The target was a bacterial ABM domain-containing protein: MMIITVFRSRLRPGVEPEYQRVARQMSELVRHMGGFVDEKRFTSDDGERVTIVRFNGRENHRAWAEHPDHVGAQQRGRAEFYSWYDISVAEETYGRRFESSLS

The starting binder was a nanobody, numbered here sequentially rather than by an antibody scheme: EVQLVESGGGLVQPGGSLRLSCAASGRTVSTLSVAWFRQAPGQEREFVAGIQGFGGTTLYADSVRGRFTNSRDNSKNTLYLQMNSLRAEDTAVYYCAASTFLLLRLLKRAGSYDYWGQGTLVTVSS

Modelled complex:
């Protein structure tokens, strides 16, 4: 069962280099978690950031959500990086992928 | 800039106890990943105990687990190492180290730390 996390955020001024360093560390860590499927990052036209992470299985997602490095990084984010964030965690009810056959 | 000053070293008998202090300045100690390392003559610096910044997860070297307790006092901006049941092999210069947030696997590595104190000598001898 696919668990999808949508993390919307906005950074405080002047923190982007250190934020990106920490975010890269978290991306490296999450790739090695059991049940990790993928992670994609987006920035909107107005500067809002969105990270989408997918895990296979509730227990695997929970292990990541409770991982001490992840918890610590989130606490640092609240204290030093984010103006705000909004997190939604949902179970996927349907998914389909299309790729063009042209290559 | 972070500055670290260790104190509390001295001579103690085997089985005794000693508490080391590391006074930090420049940054709140709770926002730092902090650690104690020790170095005996002719040896590399060895990880003793560490506390991850923000989350506060604590790691110990196997050789000290159950005997040493690492802690922070945010009101005094100070890191402590309580050392109990001391043994001759605990004799070393003890160093306080700090950096910004470190992953747990990096907490034990001396190369991960940007800031170091001058060291305090602990001698465990009859």
């Amino acid at each position: 069962m696919m668990i999808i996390t949508v993390f919307r955020s906005r950074l405080r001024p002047g923190v982007e280099p250190e934020y990106q360093r920490v975010a890269r560390q978290m991306s490296e860590l999450v790739r090695h978690m059991g049940g990790f499927v993928d992670e994609k990052r987006f920035t909107s036209d107005d500067g809002e950031r969105v990270t989408i992470v997918r895990f296979n299985g509730r227990e695997n997602h929970r292990a990541w959500a409770e991982h001490p490095d992840h918890v610590g990084a989130q606490q640092r984010g609240r204290a030093e990086f984010y103006s705000w964030y909004d997190i939604s965690v949902a179970e996927e009810t349907y998914g389909r992928r299309f790729e063009s056959s042209l290559s | 800039e972070v500055q670290l000053v260790e104190s509390g070293g001295g001579l103690v008998q085997p089985g005794g106890s000693l508490r080391l202090s590391c006074a930090a300045s420049g940054r709140t100690v709770s926002t730092l990943s902090v650690a104690w390392f020790r170095q005996a003559p002719g040896q590399e610096r060895e990880f003793v105990a560490g506390i991850q910044g923000f989350g506060g997860t604590t790691l110990y070297a196997d050789s000290v687990r159950g005997r040493f307790t690492n802690s922070r006092d945010n009101s005094k901006n100070t890191l402590y190492l309580q050392m109990n049941s001391l043994r001759a092999e605990d004799t070393a210069v003890y160093y306080c180290a700090a950096s910004t947030f470190l992953l747990l696997r990096l907490l034990k590595r001396a190369g991960s730390y940007d800031y170091w104190g001058q060291g305090t000598l602990v001698t465990v001898s009859s």

The site was a helical surface where the target's small Gly72 and Ala73 lay between Pro68 and Asp69 on one side and Gln75, Arg76 and Glu80 on the other. From the binder's CDR3, Phe101 covered the middle, while Leu103 and Leu104 met target Asp69. In CDR2, Gln52 hydrogen-bonded to that aspartate, Thr57 rested on target Pro68, and Phe54 lay against target Gln75, Arg76 and Glu80. Arg27 of CDR1 formed a salt bridge with that glutamate. All structures and outcomes here were computed, and none was measured.

With Thr31Tyr + Thr100Gln, binding was expected to drop far below that of the parent, meaning the best design so far. The threonine in CDR1 had grazed target Glu80, and the one in CDR3 target Glu18 and Arg76. The variant could not be placed reliably. Larger side chains may have crowded the rim, but neither edit was tested alone.

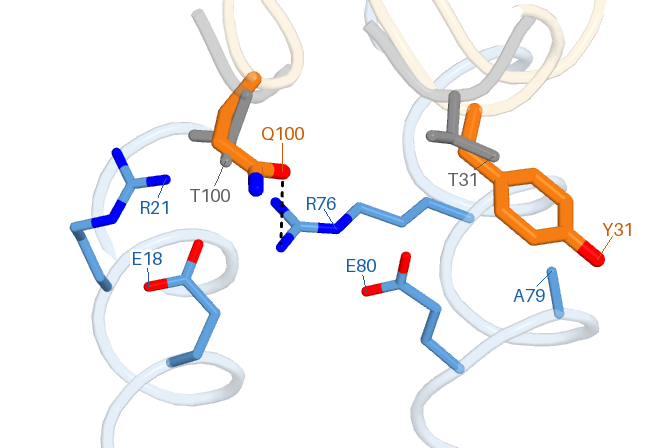
Thr31Tyr + Thr100Gln near target Glu18, Arg76 and Glu80, with old side chains gray, new ones orange and target residues blue. Each close-up shows one of several predicted models, with close polar atoms joined by dashes; the description keeps to bonds found in a majority of the models.

Carrying Gly55Tyr + Leu103Phe, the binder formed a far weaker predicted interaction than the parent. Gly55 in CDR2 had skimmed target Gly72 and Gln75, and Leu103 had leaned on target Asp69. No dependable binding arrangement emerged, perhaps because one or both rings lacked room.

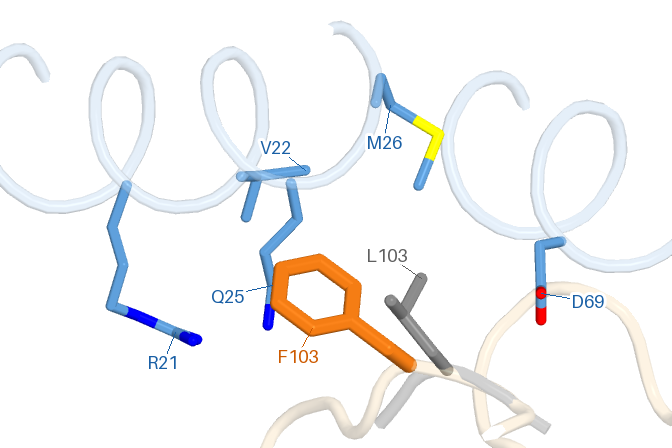
Leu103Phe, laid onto the parent's pose, near target Gln25, Met26 and Asp69.

Phe101Tyr + Leu102Ile modified CDR3, and predicted affinity fell steeply. Phe101 had covered target Asp69, Gly72, Ala73 and Arg76, whereas Leu102 had hardly reached the aspartate. The new contacts were uncertain. Burying a hydroxyl can be costly, and branching near the backbone can reshape a loop, so either edit could have been responsible.

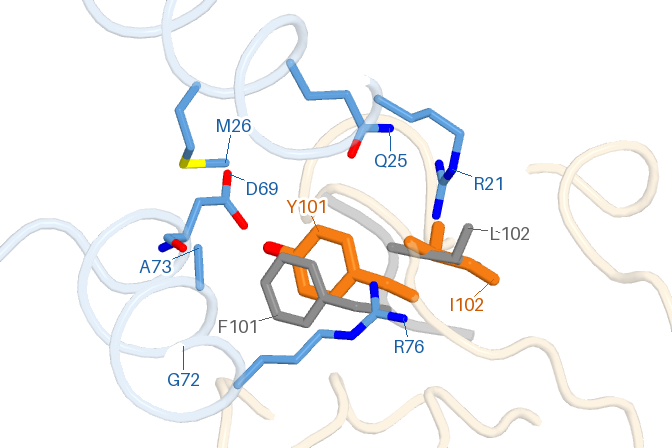
Phe101Tyr + Leu102Ile, laid onto the parent's pose, beside target Asp69, Gly72, Ala73 and Arg76.

The single edit Phe101Arg badly hurt predicted binding and left the binder's position unresolved. It removed the ring from target Gly72 and Ala73 and introduced a positive charge where the binder had touched target Arg76. This patch probably preferred a flat, largely nonpolar partner.

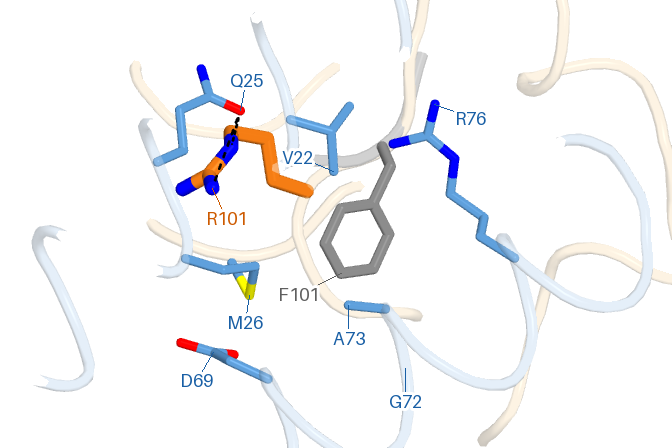
Phe101Arg with target Asp69, Gly72, Ala73 and Arg76.

In the model, Gln52Asn rendered the binder much less sticky toward the target. Gln52 had hydrogen-bonded to target Asp69, and asparagine offered the same amide on a chain one carbon shorter. No trustworthy complex resulted, suggesting that an amide was not enough and that reach or shape mattered.

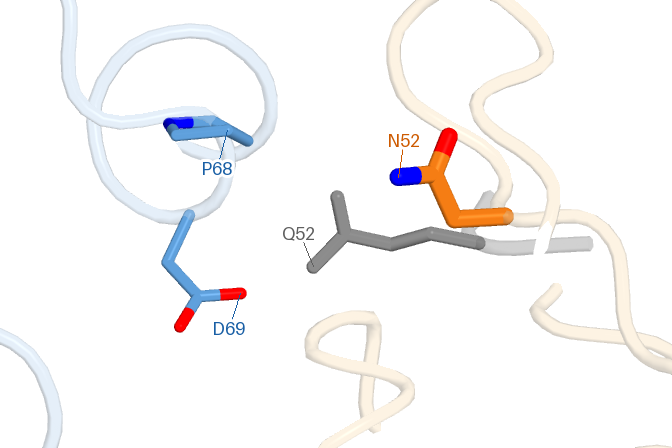
Gln52Asn, laid onto the parent's pose, near target Pro68 and Asp69.

What was modelled next was Thr31Ile + Leu104Lys, and it appeared to impair binding severely. Thr31 had only brushed target Glu80, but Leu104 had lain against target Pro68 and Asp69, with a backbone hydrogen bond to the latter. Although lysine might have paired with the aspartate, no settled pose emerged. Lost nonpolar packing was one possible cause, inseparable from the CDR1 edit.

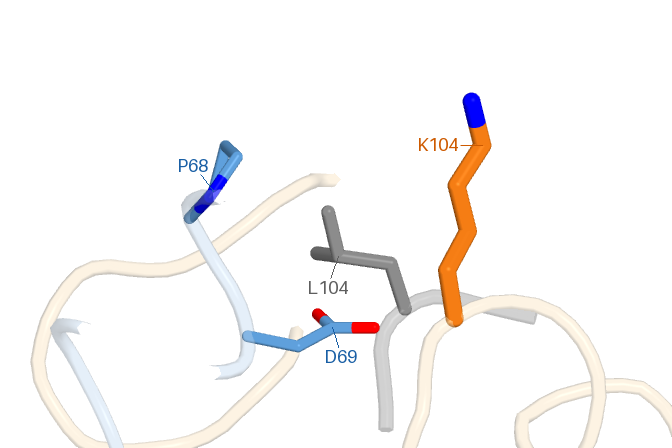
Leu104Lys beside target Pro68 and Asp69.

Once Gln52Ser + Phe101Gly was introduced, binding was expected to decrease sharply. The edits shortened the side chain that had bonded to target Asp69 and deleted the ring over target Gly72 and Ala73. The variant had no reliable placement, plausibly because too little contact surface remained.

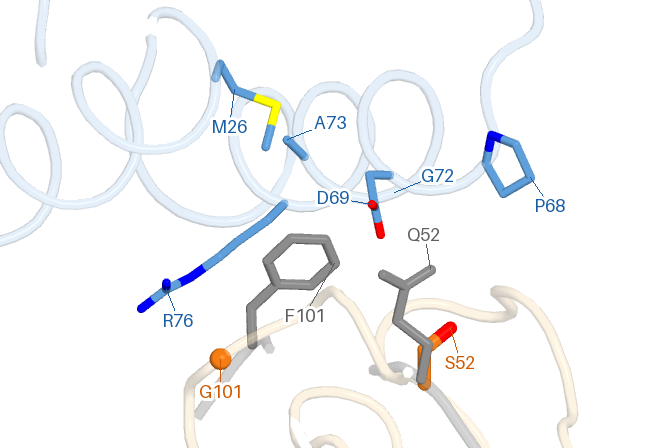
Gln52Ser + Phe101Gly, laid onto the parent's pose, with target Asp69, Gly72, Ala73 and Arg76.

Carrying Phe101Trp, the binder formed a stronger predicted interaction than the parent. Tryptophan gave up packing against target Asp69 but still covered target Gly72, Ala73 and Arg76, and it added a hydrogen bond to target Gln25. Small residues leave a helix surface open to a broad ring, and the indole apparently used that space while offering its NH as a donor. This design became the parent.

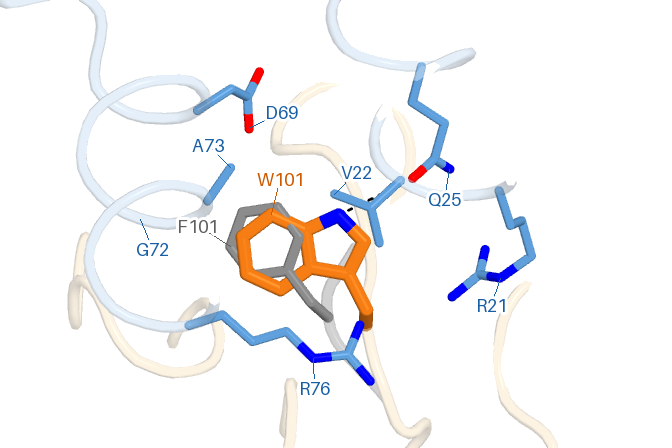
Phe101Trp among target Gln25, Gly72, Ala73 and Arg76.

The binder was then modified through Phe54Val + Leu104Pro, and its computed affinity plunged. Valine removed the ring that had met target Gln75, Arg76 and Glu80. Proline, which restricts the backbone and lacks an amide hydrogen, replaced a residue whose backbone had bonded to target Asp69. Either loss could have explained the lack of a credible complex.

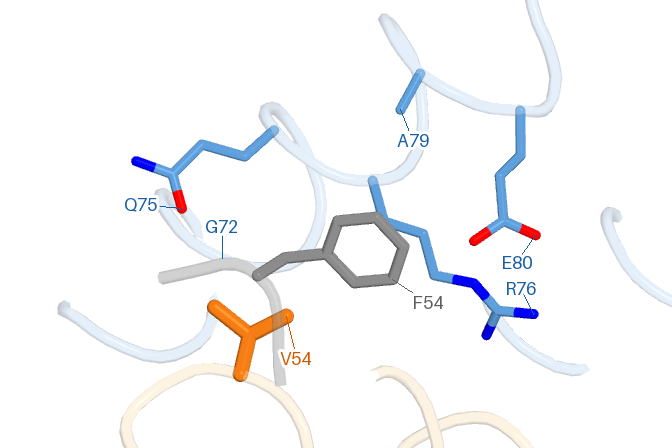
Phe54Val near target Gln75, Arg76 and Glu80.

The Phe54Leu + Leu104Phe change greatly hurt predicted binding. It took a ring away from target Gln75 and Arg76 and put one where leucine had met target Pro68 and Asp69. The resulting contacts could not be assigned. Both positions stayed hydrophobic, so shape probably mattered at one or both.

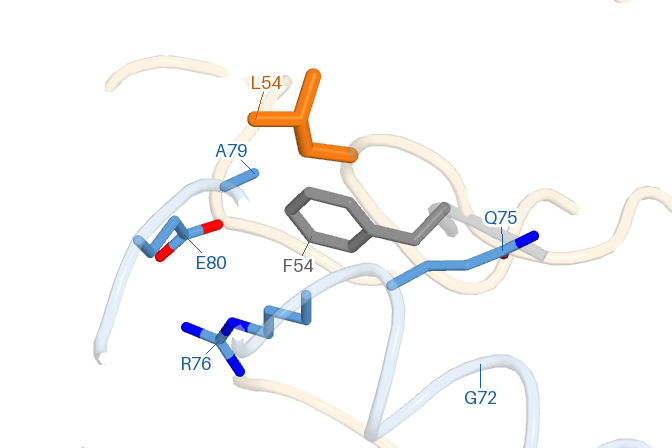
Phe54Leu near target Gln75, Arg76 and Glu80.

Val29Ile + Gln52Leu rendered the binder stickier in the prediction. Binder position 29, in CDR1, made no consistent target contact before or after. Leu52 lost the hydrogen bond to target Asp69 and only grazed it. Elsewhere, binder Phe54 gained packing with target Gly72, binder Trp101 reached target Val22, and the backbone of binder Gly55 bonded to target Gln75. Packing was lost between binder Phe54 and target Glu80, and between binder Leu104 and target Asp69. The gain may have come from this resettling, though neither edit could be credited alone. Both were carried forward.

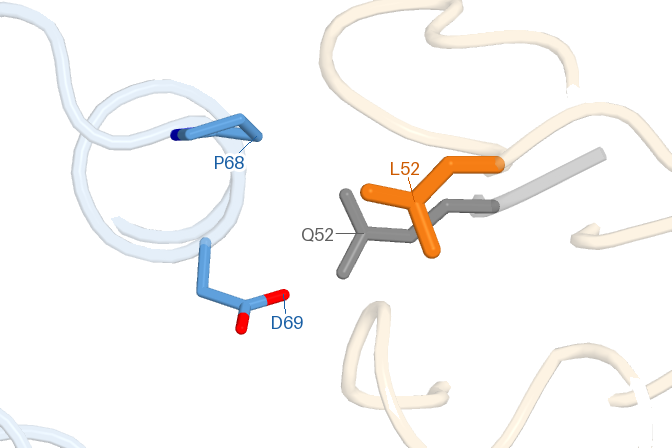
Gln52Leu beside target Pro68 and Asp69.

When Leu52Lys + Leu103Phe was modelled, it appeared to impair binding heavily. Leu52 had been just within reach of target Asp69, and Leu103 had rested against target Gln25 and Asp69. Offering that aspartate a positive charge produced no convincing pose. Both designs containing Leu103Phe had now fared poorly, which cast suspicion on the ring without isolating it.

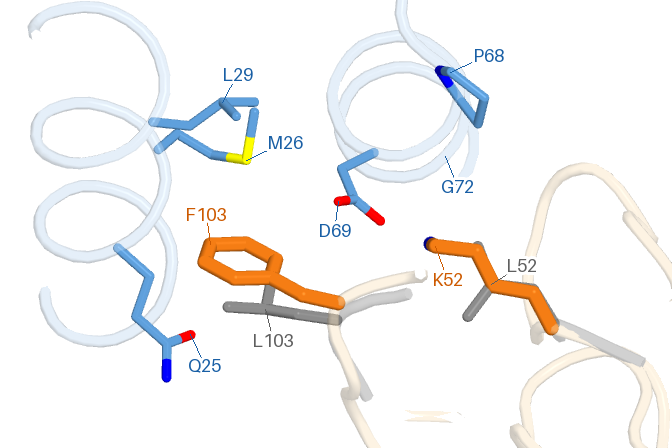
Leu52Lys + Leu103Phe with target Gln25, Met26, Pro68 and Asp69.

With Leu102Ser + Leu104Gly in place, binding was expected to fall far below the parent's. Leu102 had made only glancing contact with target Asp69, while Leu104 had covered target Pro68 and bonded to the aspartate through its backbone. The variant's position was uncertain; trimming both leucines may have cost packing and loosened CDR3.

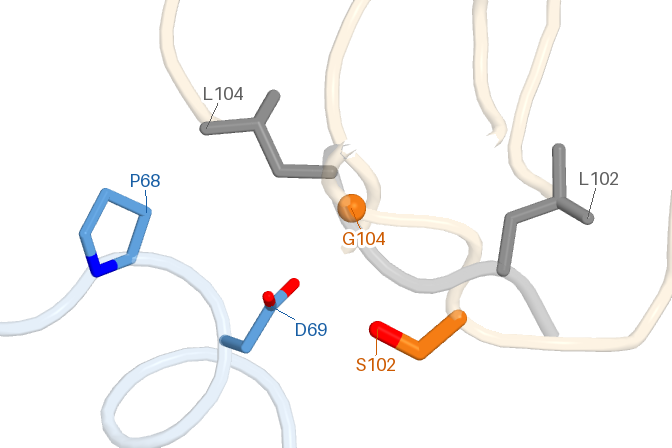
Leu102Ser + Leu104Gly, laid onto the parent's pose, near target Pro68 and Asp69.

Carrying Gly55Ala, the binder was predicted to hold the target more strongly than the parent did. The backbone hydrogen bond to target Gln75 gave way to light contacts with target Pro68, Val71, Gly72 and Gln75. Binder Leu52 now settled against target Pro68, although binder Arg27 came near the like charge of target Arg76. The methyl group may have filled a small gap or steadied CDR2. The edit was kept.

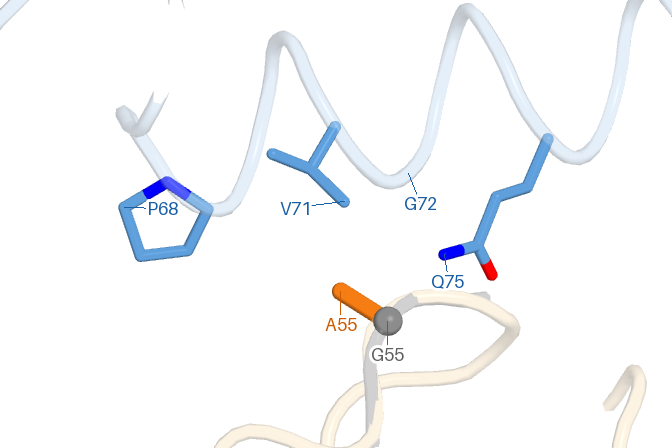
Gly55Ala among target Pro68, Val71, Gly72 and Gln75.

The Arg27Lys change was roughly neutral for predicted binding. Lysine preserved the salt bridge to target Glu80 and no longer sat close to target Arg76, with no clear benefit. Either positive side chain seemed adequate, and the parent kept its arginine.

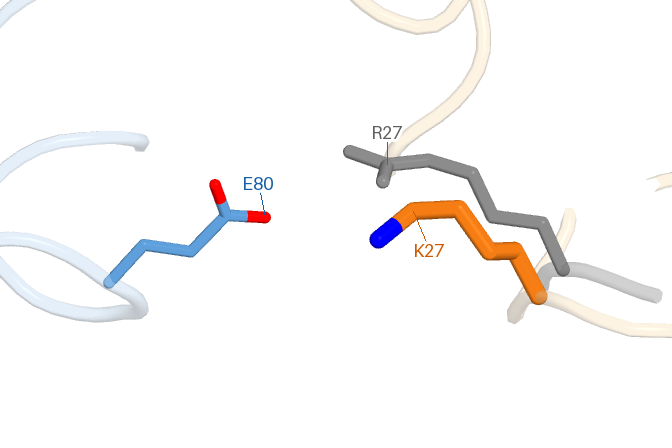
Arg27Lys beside target Glu80.

Phe54Trp + Leu104Ile rendered the modelled binder stickier toward the target. Trp54 retained contact with target Gly72, Gln75 and Arg76 and extended to target Ala79 and Glu80. Ile104 kept the contact with target Pro68 and the backbone bond to target Asp69, and restored packing against that aspartate. Broader coverage at both ends of the site probably helped, though the contributions were not separated. Both edits were retained.

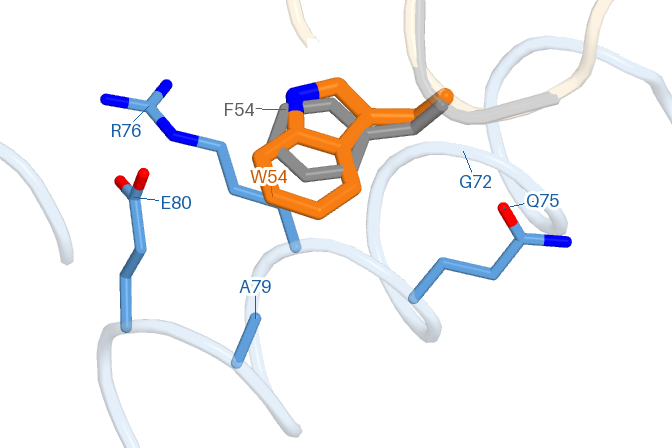
Phe54Trp along target Gly72, Gln75, Arg76, Ala79 and Glu80.

The best design overall, predicted to bind far better than the start, combined Val29Ile + Gln52Leu + Phe54Trp + Gly55Ala + Phe101Trp + Leu104Ile: EVQLVESGGGLVQPGGSLRLSCAASGRTISTLSVAWFRQAPGQEREFVAGILGWAGTTLYADSVRGRFTNSRDNSKNTLYLQMNSLRAEDTAVYYCAASTWLLIRLLKRAGSYDYWGQGTLVTVSS

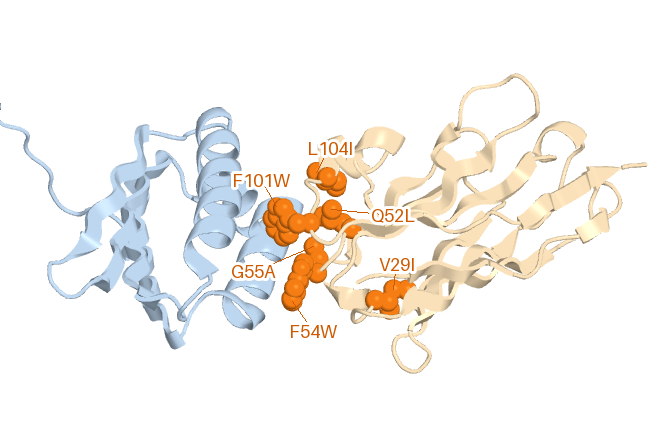
The final complex, with the target pale blue, the binder pale orange and side chains that differ from the start as orange spheres.

The predictions favored broad aromatic rings over this helical surface: binder Trp101 across target Val22, Gly72, Ala73 and Arg76, with a hydrogen bond to target Gln25, and binder Trp54 stretching from target Gly72 to Glu80. Around target Pro68 and Asp69 they favored medium aliphatic side chains at binder positions 52, 103 and 104, with the backbone bond from 104 intact and the untested Thr57 alongside. Alanine suited binder position 55, and either arginine or lysine served at 27 opposite target Glu80.

Among single edits to the binder, the predictions disfavored arginine at 101 and asparagine at 52. Paired edits argued, less certainly, against losing the ring at 54, enlarging 31, placing rings at 55, 103 or 104, putting glycine or proline at 104, and offering lysine to target Asp69.